Arsenate reductase, a bacterial enzyme, poses a mixed chemical problem at this site: a binder has to satisfy the backbone of a β-strand while covering neighboring helices where greasy side chains sit among charged ones.

The target sequence is: MPLTVTLYHNNRCSKSRAALSLLQVRGVKTKVVDYLHSPPSFDELQSIFEKLGAESPRVMMRVKDDLYCELGLDNPDLSNDDLLRAVAEHPKLLERPIVVSGDKAAIGRPLENIEALL

The starting nanobody is: QVQLQESGGGLVQAGGSLRLSCAASGRTLSDFNMGWFRKAPGKEREFVAAISAEGGSTYYADSVKGRFAFSRDNAKNTVYLQMNSLKPEDTAVYYCVAAPVTTDSDGIIEPTFYWGQGTQVTVSS

The two are predicted to dock like this:
């Protein structure tokens, strides 16, 4: 049974386009999610975070974005759920590309992280 | 509707080098992500290298990283795989592939490959 991976994608982002290209050349069936127009829910973001295996949701956030600073998200007292809720409310904060394959996920920065899932 | 023709395979001693070429006709390669796969007897077909249509980013299997270099020449509608420090384990039929760049931004994408006919590389010890 072929494994379908999910790609959280922004076609205006060169690294996101590179991730899609890599998945295509590797022959991987891909569910593409345009997360700016079909934003992931809090539960979906929580699932991504768990599959990344990281200590903080900040790894899946665009921490250099002006909105991140304006919302005060660098505050170390914020919980993981507070951060994930912020991404759910403001999808532009989601780091991209992200690939989810089964129980694991990777952020394609660098793109080699996605290769490791394949 | 792209046709791919590989060349440059052959017999080489271990430690030697070969350069594979893959020339396209029917469509321009600038519209494709390109890859190389290889098939050795008794093994499944395995990924070797890829080069993106945009930006020319390259990706390599761990077994060839640092020894192989993938390049693209859109003016000649050709891609190349420079293979250095060859080992007997590199013996295989090498296939060039072209994967169309898609603009779909949501939904399920089934990959489509255009495959070359393959070129034999044999590395003697």
């Amino acid at each position: 049974m072929p494994l379908t991976v999910t790609l959280y994608h922004n076609n205006r982002c060169s690294k996101s386009r590179a991730a899609l290209s890599l998945l295509q050349v590797r022959g991987v069936k891909t569910k593409v999610v345009d997360y700016l127009h079909s934003p992931p829910s809090f539960d979906e973001l929580q699932s991504i975070f768990e599959k990344l295996g990281a200590e903080s949701p900040r790894v899946m956030m665009r921490v250099k974005d002006d909105l991140y600073c304006e919302l005060g998200l660098d505050n170390p007292d914020l919980s993981n759920d507070d951060l994930l809720r912020a991404v759910a409310e403001h999808p532009k904060l989601l780091e991209r590309p992200i690939v989810v394959s089964g129980d694991k996920a990777a952020i394609g920065r660098p793109l080699e992280n996605i290769e490791a899932l394949l | 509707q792209v046709q791919l023709q590989e060349s440059g395979g052959g017999l080489v001693q271990a430690g030697g080098s070969l350069r594979l070429s893959c020339a396209a006709s029917g469509r321009t390669l600038s519209d494709f992500n390109m890859g190389w796969f290889r098939k050795a007897p008794g093994k499944e077909r395995e990924f070797v290298a890829a080069i993106s249509a945009e930006g020319g980013s390259t990706y390599y299997a761990d077994s060839v990283k640092g020894r192989f270099a993938f390049s693209r020449d859109n003016a000649k509608n050709t891609v190349y795989l420079q293979m250095n420090s060859l080992k007997p384990e590199d013996t295989a039929v090498y296939y060039c592939v072209a994967a169309p760049v898609t603009t779909d931004s949501d939904g399920i994408i089934e990959p489509t490959f255009y495959w070359g006919q393959g070129t034999q590389v044999t590395v003697s010890s």

Numbering runs sequentially along each chain, with no antibody scheme. All structures and binding outcomes here are computed, and none is measured. Each round mutates the reference, meaning the best design so far.

Round 1 tries Tyr59Leu+Ile109Phe. In CDR2, Tyr59 rests on target Leu22 and Leu111; in CDR3, Ile109 pairs backbones with target Thr30 and touches Val32. The variant ranks about level, so the reference stays. Leu59 keeps target Leu22 but trades Leu111 for Glu112 and Glu115, while Phe109 repeats the isoleucine's contacts, suggesting a roughly even exchange.

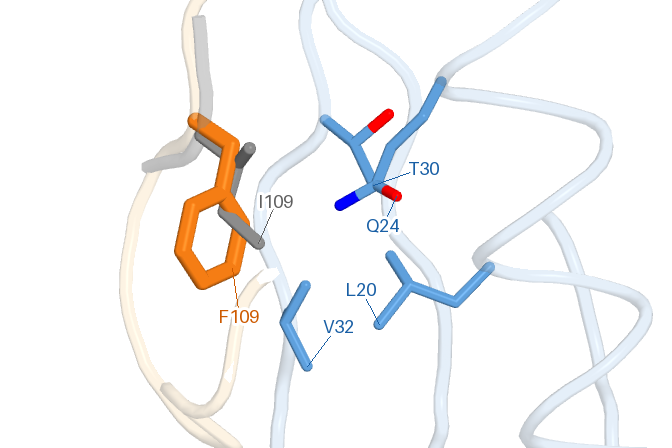
Ile109Phe is shown with the old side chain in gray, the new in orange, and target Leu20, Gln24, Thr30 and Val32 in blue. Only one of the repeated predictions is pictured each time, with dashes for its possible hydrogen bonds; only those that persist from model to model count as bonds in the text.

Round 2, Ser105Ala+Ile109Arg, changes the same isoleucine and a CDR3 serine that grazes target His9 and Val32 through Asp34. The result is a far poorer predicted binder. It cannot be placed reliably on the target. A charge beside target Val32 is a plausible culprit, though neither mutation is isolated.

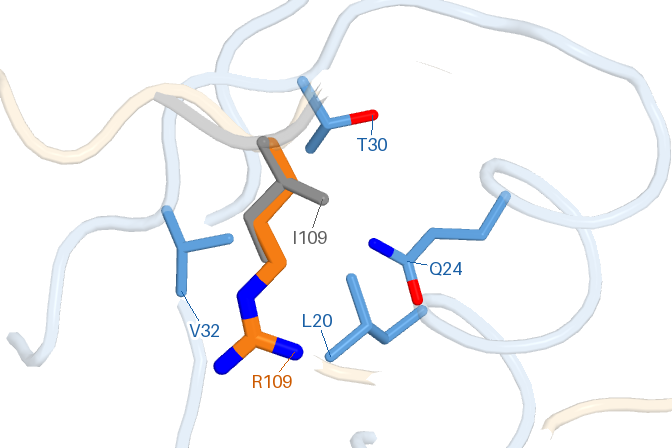
Ile109Arg appears with target Leu20, Gln24, Thr30 and Val32.

Round 3 uses Ile109Val alone, shortening the residue that meets target Thr30 and Val32. The ranking hardly moves, and isoleucine stays. Valine keeps the backbone hydrogen bond and touches target Gln24 instead of Val32, so a smaller nonpolar group seems tolerable.

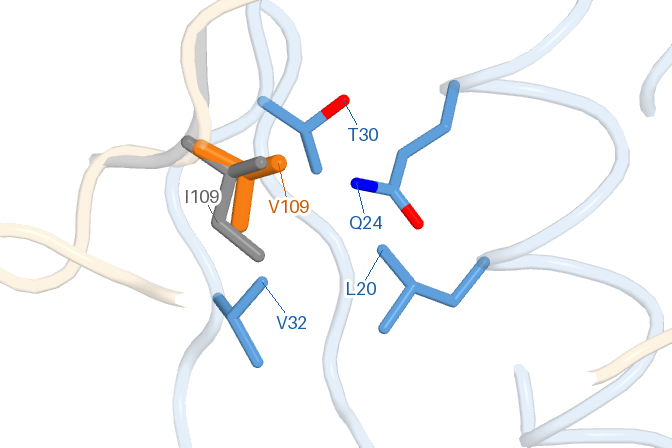
Ile109Val is drawn with target Leu20, Gln24, Thr30 and Val32.

In round 4, Gly107Lys adds a side chain where the CDR3 backbone hydrogen-bonds to that of target Val32. It ranks lower, and the model settles on no trustworthy arrangement. Glycine may allow a close approach or a backbone bend that lysine resists.

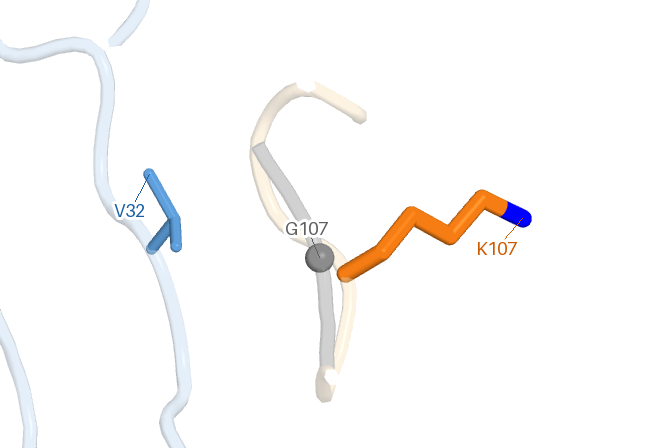
Gly107Lys is shown with target Val32.

Round 5, Pro100Phe+Gly107Arg, replaces that strand-pairing glycine and a CDR3 proline that brushes target Gln24. The pair is predicted to destabilize the complex. There are no dependable contacts to read; the outcome fits a need for glycine, but losing proline's rigidity could also matter.

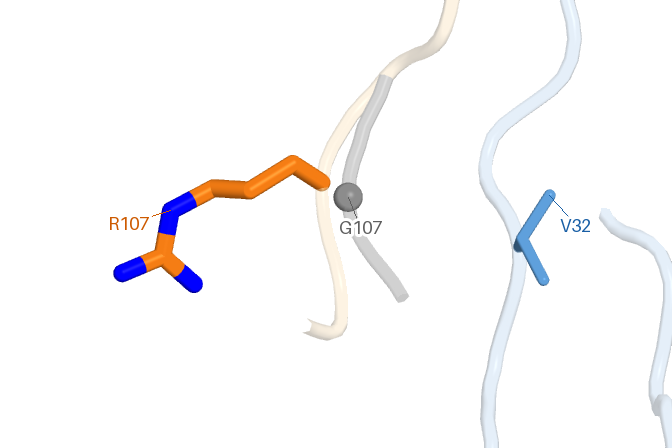
Gly107Arg is shown with target Val32.

Round 6 brings Tyr59Glu+Ser105Val, altering the ring on target Leu22 and Leu111 and the serine skimming the target strand. This is a poorer predicted binder, with an uncertain placement. Glutamate might be repelled by nearby target Glu112 and Glu115, although the valine could share the blame.

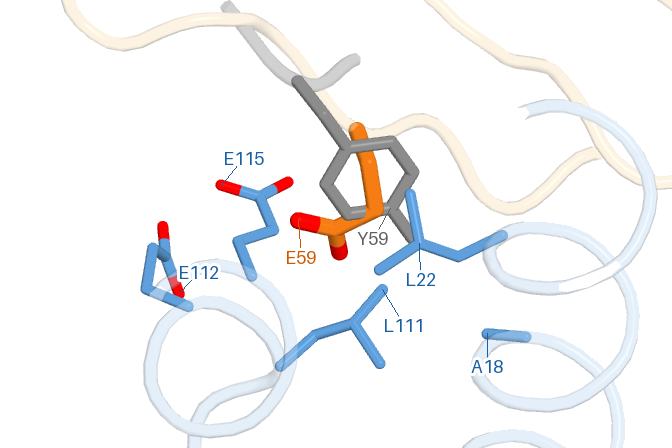
Tyr59Glu appears with target Ala18, Leu22, Leu111, Glu112 and Glu115.

Round 7 tests Thr102Ile+Asp104Val in CDR3. Both original residues lightly contact target Leu20, and the threonine also brushes Gln24. The variant ranks higher and becomes the reference. Ile102 now lies against target Gln24, and Val104 against target Val32. Nonpolar side chains probably cover this patch at a lower cost of shedding water, but the credit belongs to the pair.

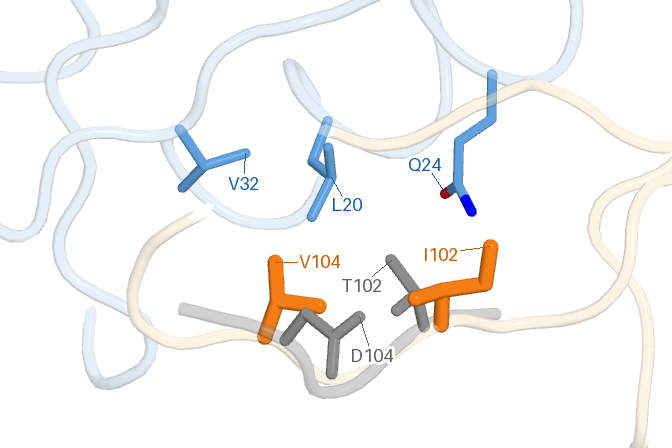
Thr102Ile+Asp104Val is drawn with target Leu20, Gln24 and Val32.

Round 8, Phe113Leu, swaps a CDR3 ring lying across target Gln24, Val25 and Gly27. The result is a far better predicted binder and is carried forward. Leucine keeps target Val25 and Gly27. Elsewhere, binder framework Phe47 gains target Leu22 and binder Tyr59 reaches target Glu112 and Glu115, while some CDR3 contacts with target Gln24 and Lys29 disappear. The smaller side chain may let the nanobody settle differently against the helices, though the contacts alone do not explain so large a gain.

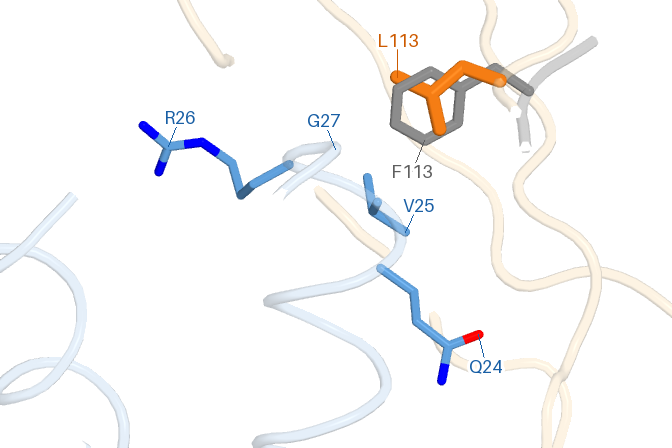
Phe113Leu is shown with target Gln24, Val25, Arg26 and Gly27.

Round 9 makes Ser52Leu+Tyr59Arg in CDR2. Ser52 only grazes target Ser21, while Tyr59 now touches target Leu22, Leu111, Glu112 and Glu115, hydrogen-bonding to the last. The mutations are predicted to stabilize the complex, and both are kept. Leu52 covers target Ala18 and Ser21. Arg59 retains the leucine contacts and forms salt bridges to both glutamates, while binder Lys65 loses its bridge to target Glu112. Arginine's hydrocarbon stem and positive tip appear to suit this greasy, acid-rimmed patch, though its contribution cannot be separated from that of Leu52.

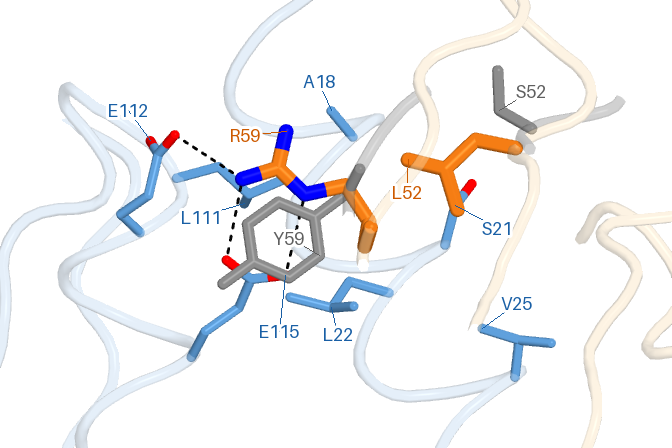
Ser52Leu+Tyr59Arg appears with target Ala18, Ser21, Leu22, Val25, Leu111, Glu112 and Glu115.

Round 10 is Gly35Lys+Asp106Asn. Gly35 in CDR1 scarcely reaches target Val25; Asp106 in CDR3 hydrogen-bonds to target Ser38 and the backbone of Asp34. The variant ranks far lower. Lys35 touches target Val25 and bonds to its backbone, but Asn106 loses target Ser38, and binder Phe37 and Leu52 lose target Arg26 and Ala18, respectively. Crowding a charge into the interface, losing the serine bond, or both may outweigh the new contacts.

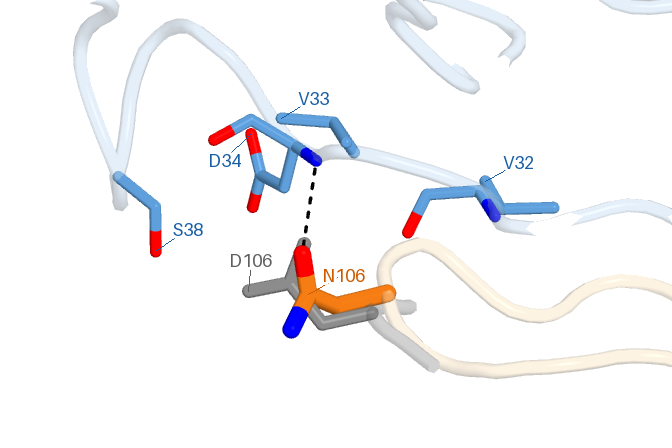
Asp106Asn is drawn with target Val32, Val33, Asp34 and Ser38.

Round 11, Asp106Val+Gly107Ala, changes the aspartate bonded to target Asp34 and Ser38 and the glycine paired with target Val32. It gives a poorer predicted binder. Ala107 preserves the backbone bond, but Val106 merely skims target Val32. Valine's side chain cannot hydrogen-bond, which is a likely cost, and alanine's methyl may add strain.

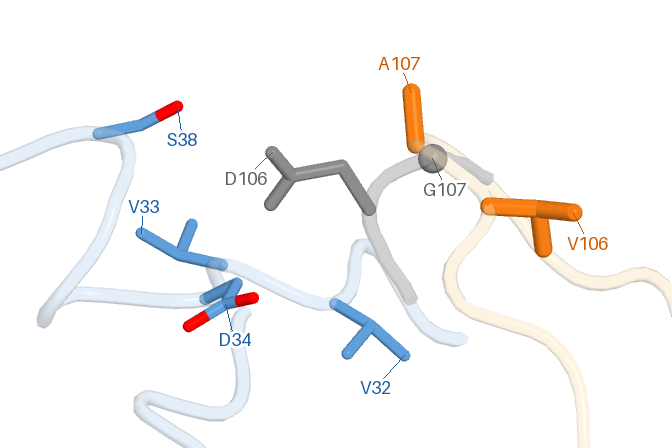
Asp106Val+Gly107Ala is shown with target Val32, Val33, Asp34 and Ser38.

Round 12 tries Ile109Tyr, where the isoleucine's only clear contact is now its backbone bond to target Thr30. This ranks higher and becomes the reference. Tyrosine keeps that bond and reaches target Val32, while binder Val104 gains target His9 and a backbone hydrogen bond with Asn11. Binder Ala50 and Asp106 lose some packing. The benefit may come from reseating the loop. Phenylalanine brought no gain in round 1, but the background and accompanying mutation differed, so the hydroxyl is not necessarily responsible.

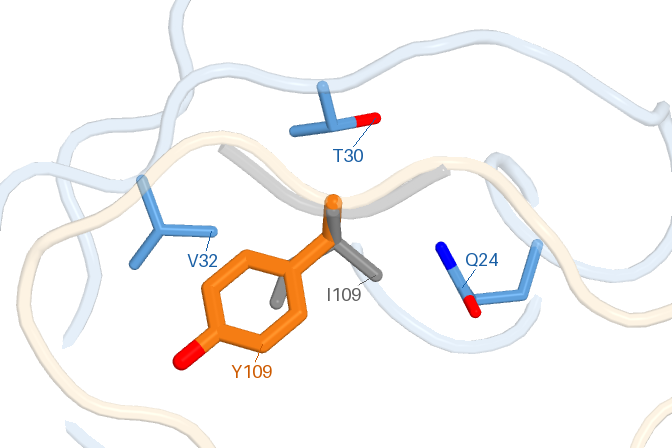
Ile109Tyr appears with target Gln24, Thr30 and Val32.

In round 13, Val104His replaces a residue nestled among target His9, Leu20 and Val32, with a backbone hydrogen bond to Asn11. The mutation is predicted to destabilize the complex. Histidine retains only a glancing contact with target Val32, suggesting that a larger, more polar ring fits this spot badly.

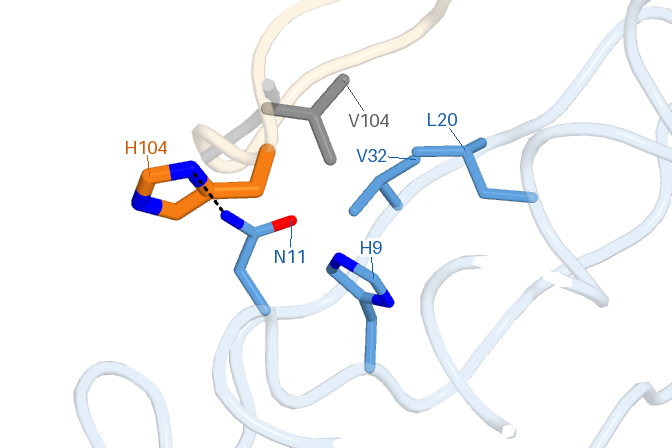
Val104His is drawn with target His9, Asn11, Leu20 and Val32.

Round 14 combines Ser105Asn+Leu113Gly. The serine brushes target Val32, and the leucine leans on target Val25. The design ranks lower. Asn105 stays just as peripheral, whereas Gly113 has no consistent contact with the target, making lost hydrophobic cover the likelier explanation.

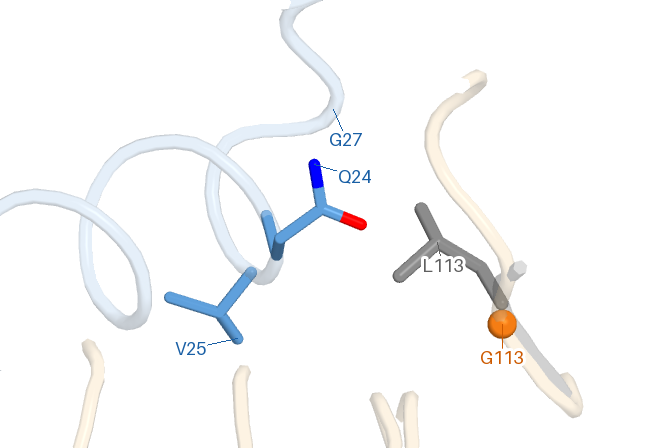
Leu113Gly is shown with target Gln24, Val25 and Gly27.

Round 15, Gly107Phe, puts a ring on the residue whose backbone pairs with target Val32. This is a far poorer predicted binder. The pairing survives, but binder Val104 loses target His9, Asn11 and Leu20. Bulk here seems to pry the neighboring stretch of loop away.

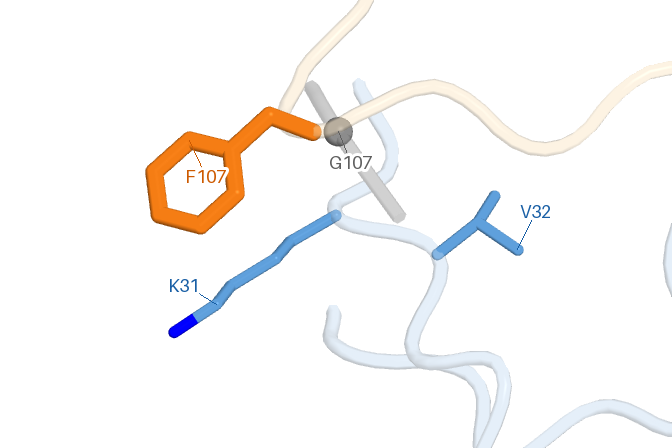
Gly107Phe appears with target Lys31 and Val32.

Round 16 tests Ile108Tyr, at a CDR3 residue lying against target Lys29 and Lys31. Predicted binding is essentially unchanged, and the reference stands. Tyrosine keeps target Lys31 and exchanges Lys29 for Thr4, apparently an even trade.

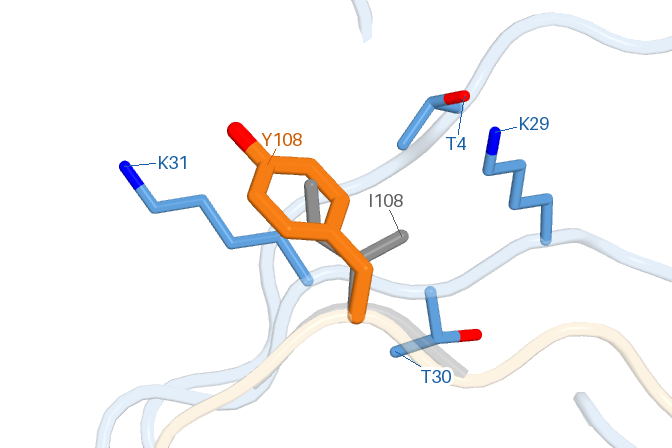
Ile108Tyr is drawn with target Thr4, Lys29, Thr30 and Lys31.

The best design overall carries Ser52Leu+Tyr59Arg+Thr102Ile+Asp104Val+Ile109Tyr+Phe113Leu. It is a far better predicted binder than the start, and its interface is modelled with confidence.

Its sequence is: QVQLQESGGGLVQAGGSLRLSCAASGRTLSDFNMGWFRKAPGKEREFVAAILAEGGSTRYADSVKGRFAFSRDNAKNTVYLQMNSLKPEDTAVYYCVAAPVITVSDGIYEPTLYWGQGTQVTVSS

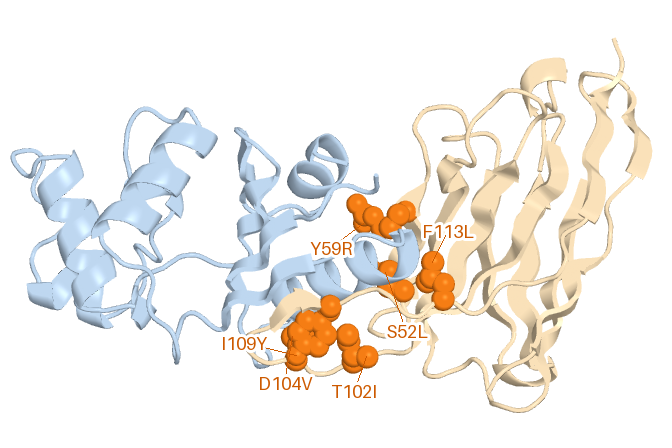
The whole final complex has the target in pale blue, the binder in pale orange, and side chains that differ from the start as orange spheres.

For this target, the predictions favor a CDR3 that pairs with the strand, using the backbones of binder positions 107 and 109 to hold target Val32 and Thr30. In that loop they prefer glycine at 107, tyrosine at 109, a compact nonpolar residue at 104 alongside isoleucine at 102, and probably a hydrogen-bonding aspartate at 106. Binder position 108 accepts either isoleucine or tyrosine.

Against the helices, they favor a medium aliphatic residue at binder 113 over target Val25, and the combination of binder Leu52 and Arg59, which adds nonpolar cover and a positive charge facing target Glu112 and Glu115. Binder Asn33, Glu54 and Glu110 make polar links to target Ser21, Arg17 and Lys29, respectively, but their importance is untested.

The clearest things the predictions disfavor in the binder are bulk at 107, histidine at 104 and phenylalanine at 113. Lysine at 35, glutamate at 59, arginine at 109, glycine at 113 and replacement of Asp106 also look worth avoiding, though that evidence comes only from paired mutations.